# A Nanobody on the Helical Face of a FlgN Family Protein

A helical surface that mixes oily and charged side chains sets a binder two tasks. It must cover the nonpolar groups closely, and it must compensate the polar groups that it strips of water. The site considered here, on a FlgN family protein from Pelosinus, poses both, with leucine, isoleucine and methionine lying among acids and amides.

Target sequence: MMLSEKKYHLVDELLNILENLVAIYQDLNVLNNEKQSVLATDDVKGLQKIVQQEREMTSMVDALEKQRITLQNEIDSSHSSINQLIALLDEPRKSRAISLAQELRGLMKSLCLLQEANSTVLYNLLNLIKHKRNVLFQVSTVPDYGENNSFVNNKSIFNKII

Starting nanobody (VHH): EVQLVESGGGVVQPGGSLRLSCAASGFTVSLNLMSWVRQAPGKGPEWVSSIIGADDVTYYADSVKGRFTISRDNSKNTLYLQMNSLRPEDTALYYCARDMSPRRPEPSGVSSQGTLVTVSS

This is the structural model for those sequences.
Amino acid sequence: MMLSEKKYHLVDELLNILENLVAIYQDLNVLNNEKQSVLATDDVKGLQKIVQQEREMTSMVDALEKQRITLQNEIDSSHSSINQLIALLDEPRKSRAISLAQELRGLMKSLCLLQEANSTVLYNLLNLIKHKRNVLFQVSTVPDYGENNSFVNNKSIFNKII
Amino acid sequence: EVQLVESGGGVVQPGGSLRLSCAASGFTVSLNLMSWVRQAPGKGPEWVSSIIGADDVTYYADSVKGRFTISRDNSKNTLYLQMNSLRPEDTALYYCARDMSPRRPEPSGVSSQGTLVTVSS
Repeated sequence: MMLSEKKYHLVDELLNILENLVAIYQDLNVLNNEKQSVLATDDVKGLQKIVQQEREMTSMVDALEKQRITLQNEIDSSHSSINQLIALLDEPRKSRAISLAQELRGLMKSLCLLQEANSTVLYNLLNLIKHKRNVLFQVSTVPDYGENNSFVNNKSIFNKII
Repeated sequence: EVQLVESGGGVVQPGGSLRLSCAASGFTVSLNLMSWVRQAPGKGPEWVSSIIGADDVTYYADSVKGRFTISRDNSKNTLYLQMNSLRPEDTALYYCARDMSPRRPEPSGVSSQGTLVTVSS
């Protein structure tokens, strides 16, 4: 199927969004590796800084994904996935799109694993703190309100790319 | 070709205001994550603010929240930064960029040359 000249411009804008997503996911992976270190060393100030940066970058990912979906629908409303859209492309755009999609899948998979590991460590640390308080002060156990609050949107984005 | 051309820098006194502009050609501002970055003398680049999407979702560094406002005019394909309540520490070269991440505000993609903002009495 041959794309119109206007749709070539939209494809180029879509590819720029994918490159931006790659850059932000690379930084999110770096942040989550740093998060492991600050959790291991009980660095409260470091953790607060990382969490704030992570929230801002996750919000940017959400906005970019919304824009990506809008552009994909404008290019071809009958194809809902990036893989289906790639099938319509000619070189050099096709190879660039394949490379970007492949890199994004790897970064998102790596990020999911890092976030799960960090969430597990945080959950265990919070439970240890509660256990020490319960032993010392005989307070009732209270469900921890925060152990899984940072990960919901990343899994949604992963499913949409694949 | 793809270009970003900024304007609006100058010298102001503390508490003053400036508005920076960044005109884009060769791509559509409203379809991209657009950012303002500043570099103070002798320091590395510091991300200032970003805007993306049809809903004008905006983001600000803590050092400028409440004082700076990022916006765009899609009919002119132009990005703006309204800077109010300026402080001496806001003195920097300001430039706009496409494809920025707040953690690594390097002009590795498309960026403007920069306009100097000096805040001094």

Residues are numbered sequentially along each chain, without an antibody numbering scheme. All complexes are computer models, and every binding outcome is a prediction drawn from them, not a measurement. Each step alters the parent sequence, meaning the best design up to that point.

## 1. F27N and R103M

With F27N and R103M, the nanobody is likely a far poorer binder than the parent sequence. Binder Arg103 originally lies against target Asp27 and Met57, forms a salt bridge with Glu34 and hydrogen bonds to Gln53, whereas binder Phe27 only grazes target Glu13. The variant cannot be placed reliably on the target.

Methionine lacks arginine's charge and hydrogen bond donors, which offers a plausible explanation. Removing Phe27 could also unsettle its own loop, however, and the two effects cannot be separated. Neither change is kept.

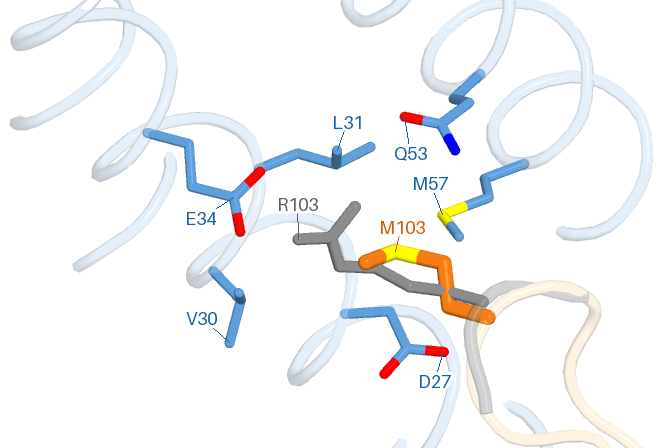
R103M, with the old side chain in gray, the new in orange, and target Asp27, Val30, Leu31, Glu34, Gln53 and Met57 in blue. Each close-up shows one of several predicted models, with close polar atoms joined by dashes; a bond that most other predictions lack is treated as absent in the text.

## 2. I52V

I52V is a predicted gain for binding. Valine rests on target Ala63 and Leu64, as isoleucine does. Elsewhere, the backbone of binder Ser30 gains a hydrogen bond to target Gln67, and binder Arg98 meets target Asn16. Trimming one carbon may let the surfaces settle together while keeping the nonpolar patch covered. Val52 enters the parent sequence.

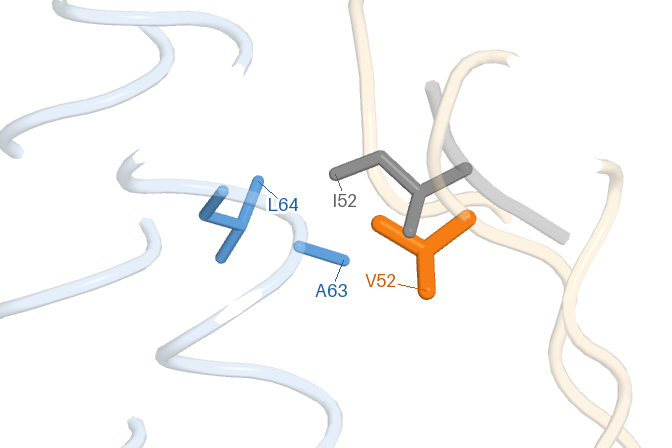
I52V beside target Ala63 and Leu64.

## 3. S101Y

Carrying S101Y, the nanobody is expected to bind more weakly than the parent sequence. Binder Ser101 touches and hydrogen bonds to target Asp27. Tyrosine preserves this, reaches target Ile24 and Met60, and bonds to the backbone of Ala23. Yet binder Leu33 loses target Met60 and Leu64, suggesting that the ring is accommodated at the expense of neighboring packing. Serine stays.

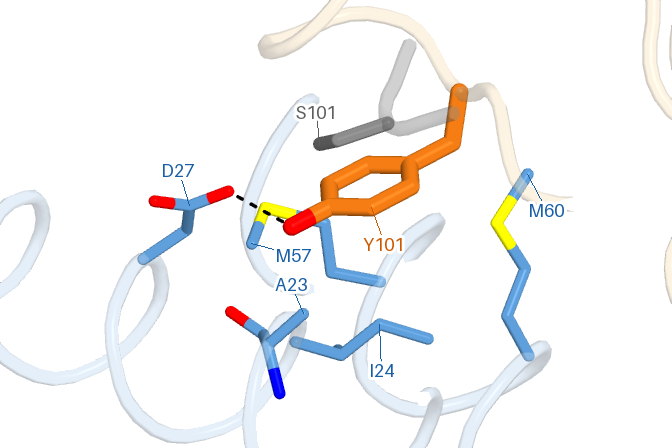
S101Y, with the old binder laid onto the new pose, near target Ala23, Ile24, Asp27, Met57 and Met60.

## 4. L33F

L33F likely makes a poorer binder than the parent sequence in the models. Phenylalanine retains leucine's contacts with target Met60 and Leu64 and extends to Asn20 and Ile24. Among other shifts, binder Thr28 loses its hydrogen bond to target Glu13, and binder Arg104 no longer rests against target Asp27. The larger ring may push the binder out of its preferred seating. Leucine is retained.

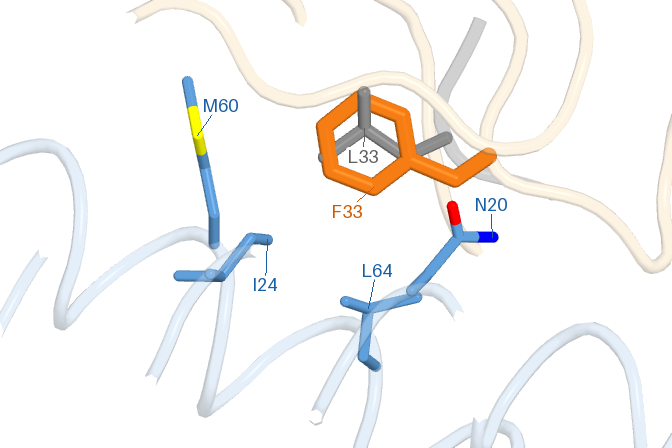
L33F among target Asn20, Ile24, Met60 and Leu64.

## 5. S101R

S101R is a computed loss for binding. In place of serine's hydrogen bond, arginine forms a salt bridge with target Asp27, and it also bonds to target Gln26. Binder Arg104, however, gives up its own salt bridge and packing with Asp27. The new cation appears merely to displace an existing partner while crowding the loop with positive charge. The change is dropped.

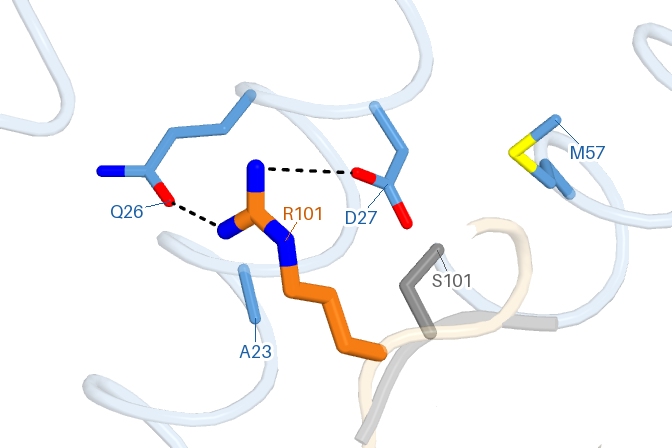
S101R near target Ala23, Gln26, Asp27 and Met57.

## 6. L31F and S101I

Carrying L31F and S101I, the nanobody is predicted to bind more strongly than the parent sequence. Binder Leu31 lies only against target Glu13, while phenylalanine also reaches Leu10 and Leu71. Binder Ile101 exchanges serine's polar contact with target Asp27 for packing against Ile24, and binder Lys65 gains a salt bridge to target Glu56.

Both changes cover nonpolar surface, which plausibly outweighs the hydrogen bonding surrendered, though this step cannot divide the credit. Both are carried forward.

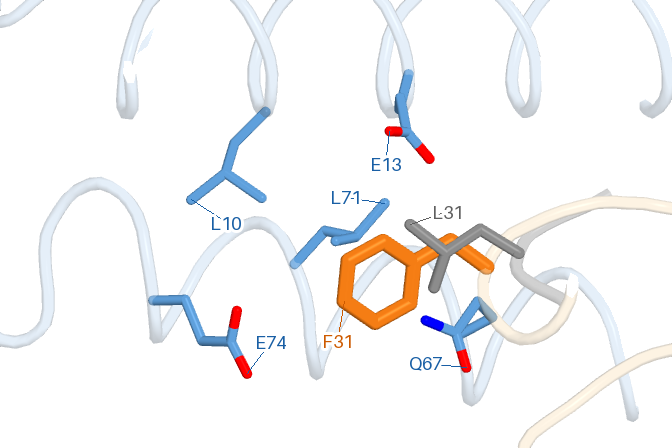
L31F with target Leu10, Glu13, Gln67, Leu71 and Glu74.

## 7. P107G

P107G yields what is likely a much poorer binder than the parent sequence, by prediction. Neither residue makes a lasting contact with the target, although binder Arg104 loses a hydrogen bond to the backbone of target Ala23. Contacts explain little here. Proline restricts a backbone and glycine frees it, so the loop may become more costly to order. Proline stays.

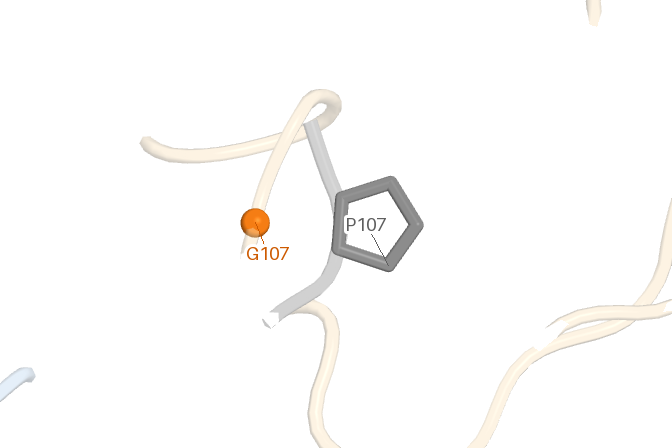
P107G, with no target residue close enough to be drawn.

## 8. I101V

I101V is a large predicted loss for binding. Valine still touches target Ile24, binder Leu33 regains target Leu64, and binder Arg104 loses its bond to the target Ala23 backbone. These modest shifts do not account for the size of the effect. Isoleucine may fill a space that valine underfills and that tyrosine and arginine overrun. Ile101 is retained.

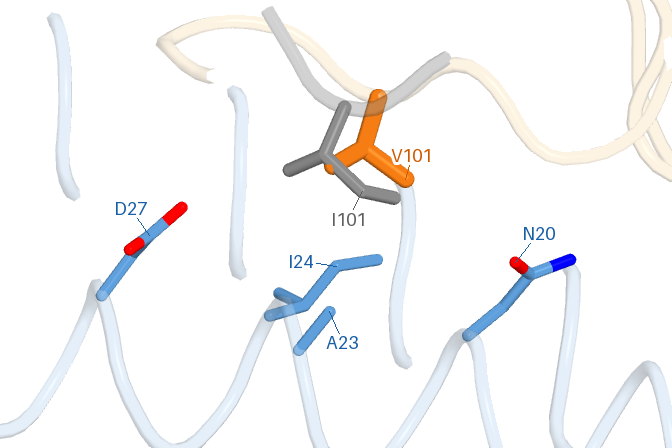
I101V near target Asn20, Ala23, Ile24 and Asp27.

## 9. Y59H

Carrying Y59H, the nanobody is expected to be a far weaker binder than the parent sequence. Binder Tyr59 lies across target Ser59 and Met60, hydrogen bonding to their backbones and to the serine side chain. Histidine keeps the packing and the side-chain bond, but also touches target Glu56 and moves its backbone bonding there. The shorter ring probably cannot reproduce the placement of the phenolic hydroxyl. Tyrosine stays.

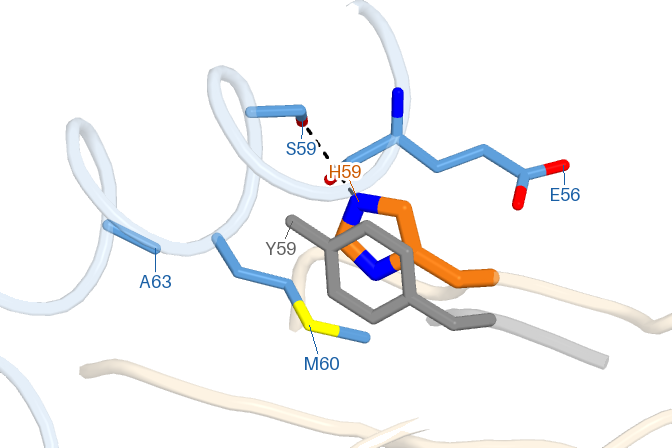
Y59H against target Glu56, Ser59, Met60 and Ala63.

## 10. P102V

With P102V, the modeled nanobody is likely a far poorer binder than the parent sequence. Binder Pro102 sits against target Met60, but the valine variant finds no dependable binding orientation. Since valine is also nonpolar and similar in size, the missing property is presumably the backbone shape imposed by proline's ring. The change is discarded.

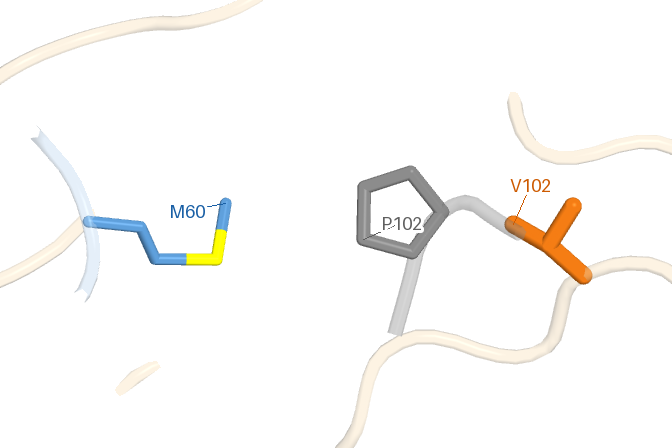
P102V, with the variant laid onto the earlier design's pose, beside target Met60.

## 11. G26H

G26H is a large computed loss for binding. Binder Gly26 only brushes target His9, and its replacement finds no steady partner. Binder Arg104 again loses its bond to the target Ala23 backbone, but the contacts give no clear cause. Glycine may permit a turn that a residue with a side chain would strain. Gly26 remains.

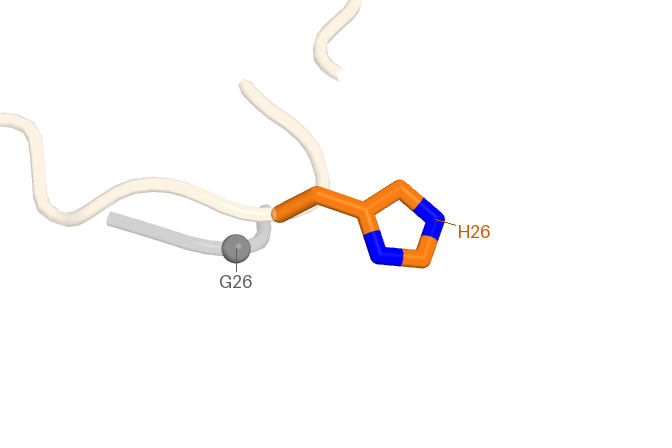
G26H, with no target residue near enough to be shown.

## 12. T28V

Carrying T28V, the nanobody is predicted to bind more weakly than the parent sequence. Binder Thr28 hydrogen bonds through its backbone to target Glu13, which valine scarcely reaches. The two side chains have nearly the same shape, so threonine's hydroxyl may help indirectly by positioning the backbone. Threonine is kept.

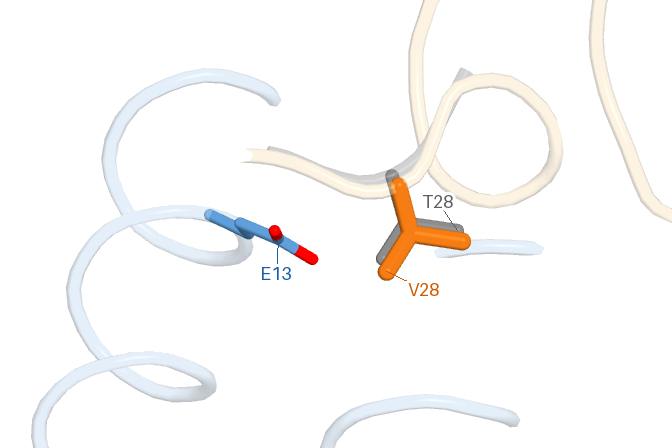
T28V beside target Glu13.

## 13. L33Y

L33Y likely gives a far poorer binder than the parent sequence, according to the models. Binder Leu33 rests on target Met60, whereas the tyrosine variant has no well-defined placement. Together with step 4, this suggests too little room for an aromatic ring, and burying a hydroxyl could add to the cost. Leucine stays.

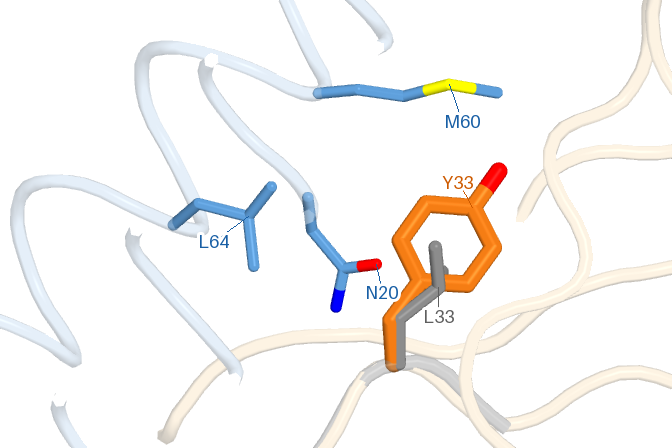
L33Y with target Asn20, Met60 and Leu64.

## 14. M100A

M100A is a predicted gain for binding. Neither side chain engages the target steadily, but binder Leu33 gains contact with target Leu64, and binder Ile101 with target Ala23. Both contacts also appear in poorer variants, so they are an insufficient explanation. Removing a bulky, flexible side chain may help the loop settle. Ala100 joins the parent sequence.

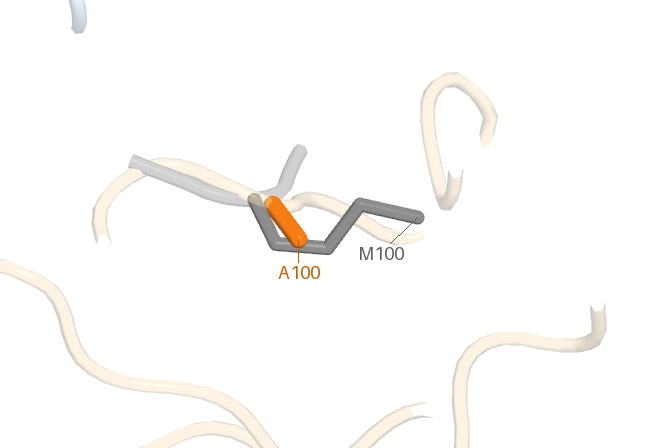
M100A, with no target residue within drawing range.

## 15. Y59L

Carrying Y59L, the nanobody is expected to be a weaker binder than the parent sequence. Leucine still covers target Ser59 and Met60 but makes none of tyrosine's hydrogen bonds. Nearby packing rearranges, and binder Lys65 loses its salt bridge to target Glu56. As with histidine, the result suggests that this position needs both packing and a well-placed hydroxyl. Tyrosine is retained.

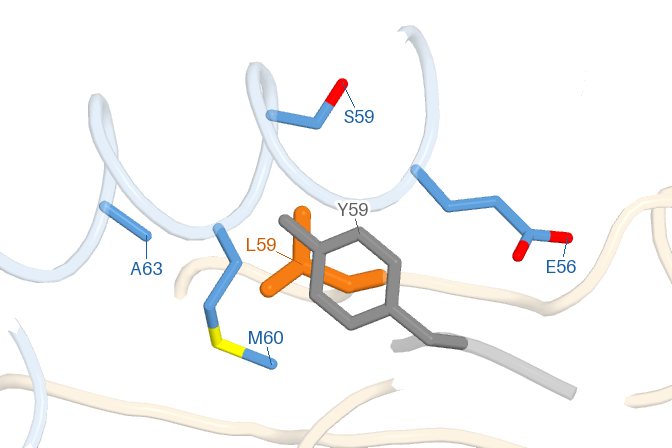
Y59L against target Glu56, Ser59, Met60 and Ala63.

## What the target asks of a binder

The best design is that of step 14. It combines L31F, I52V, M100A and S101I, has a confidently modeled interface, and is predicted to bind far better than the start.

Final sequence: EVQLVESGGGVVQPGGSLRLSCAASGFTVSFNLMSWVRQAPGKGPEWVSSIVGADDVTYYADSVKGRFTISRDNSKNTLYLQMNSLRPEDTALYYCARDAIPRRPEPSGVSSQGTLVTVSS

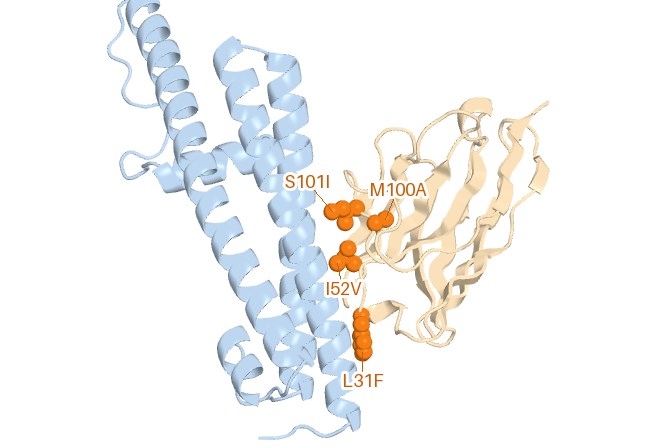
The whole final complex, with the target in pale blue, the binder in pale orange and side chains that differ from the start as orange spheres.

The predictions favor nonpolar side chains of closely matched size. Binder Val52 covers target Ala63 and Leu64, binder Leu33 meets Leu64, and binder Ile101 covers Ala23 and Ile24. Binder Phe31, introduced only alongside Ile101, reaches target Leu10 and Leu71.

Polar partners complete the interface. Binder Arg103 and Arg104 pair with target Glu34 and Asp27, respectively. Binder Tyr59 bonds to target Ser59 and Met60, and the backbone of binder Thr28 to target Glu13. Within the binder, the predictions also favor Gly26, Ala100, Pro102 and Pro107, probably for loop shape.

They disfavor aromatic rings at binder position 33, histidine or leucine at 59, and tyrosine, arginine or valine at 101. On this surface, a new contact appears to be worth little if it displaces a neighbor's.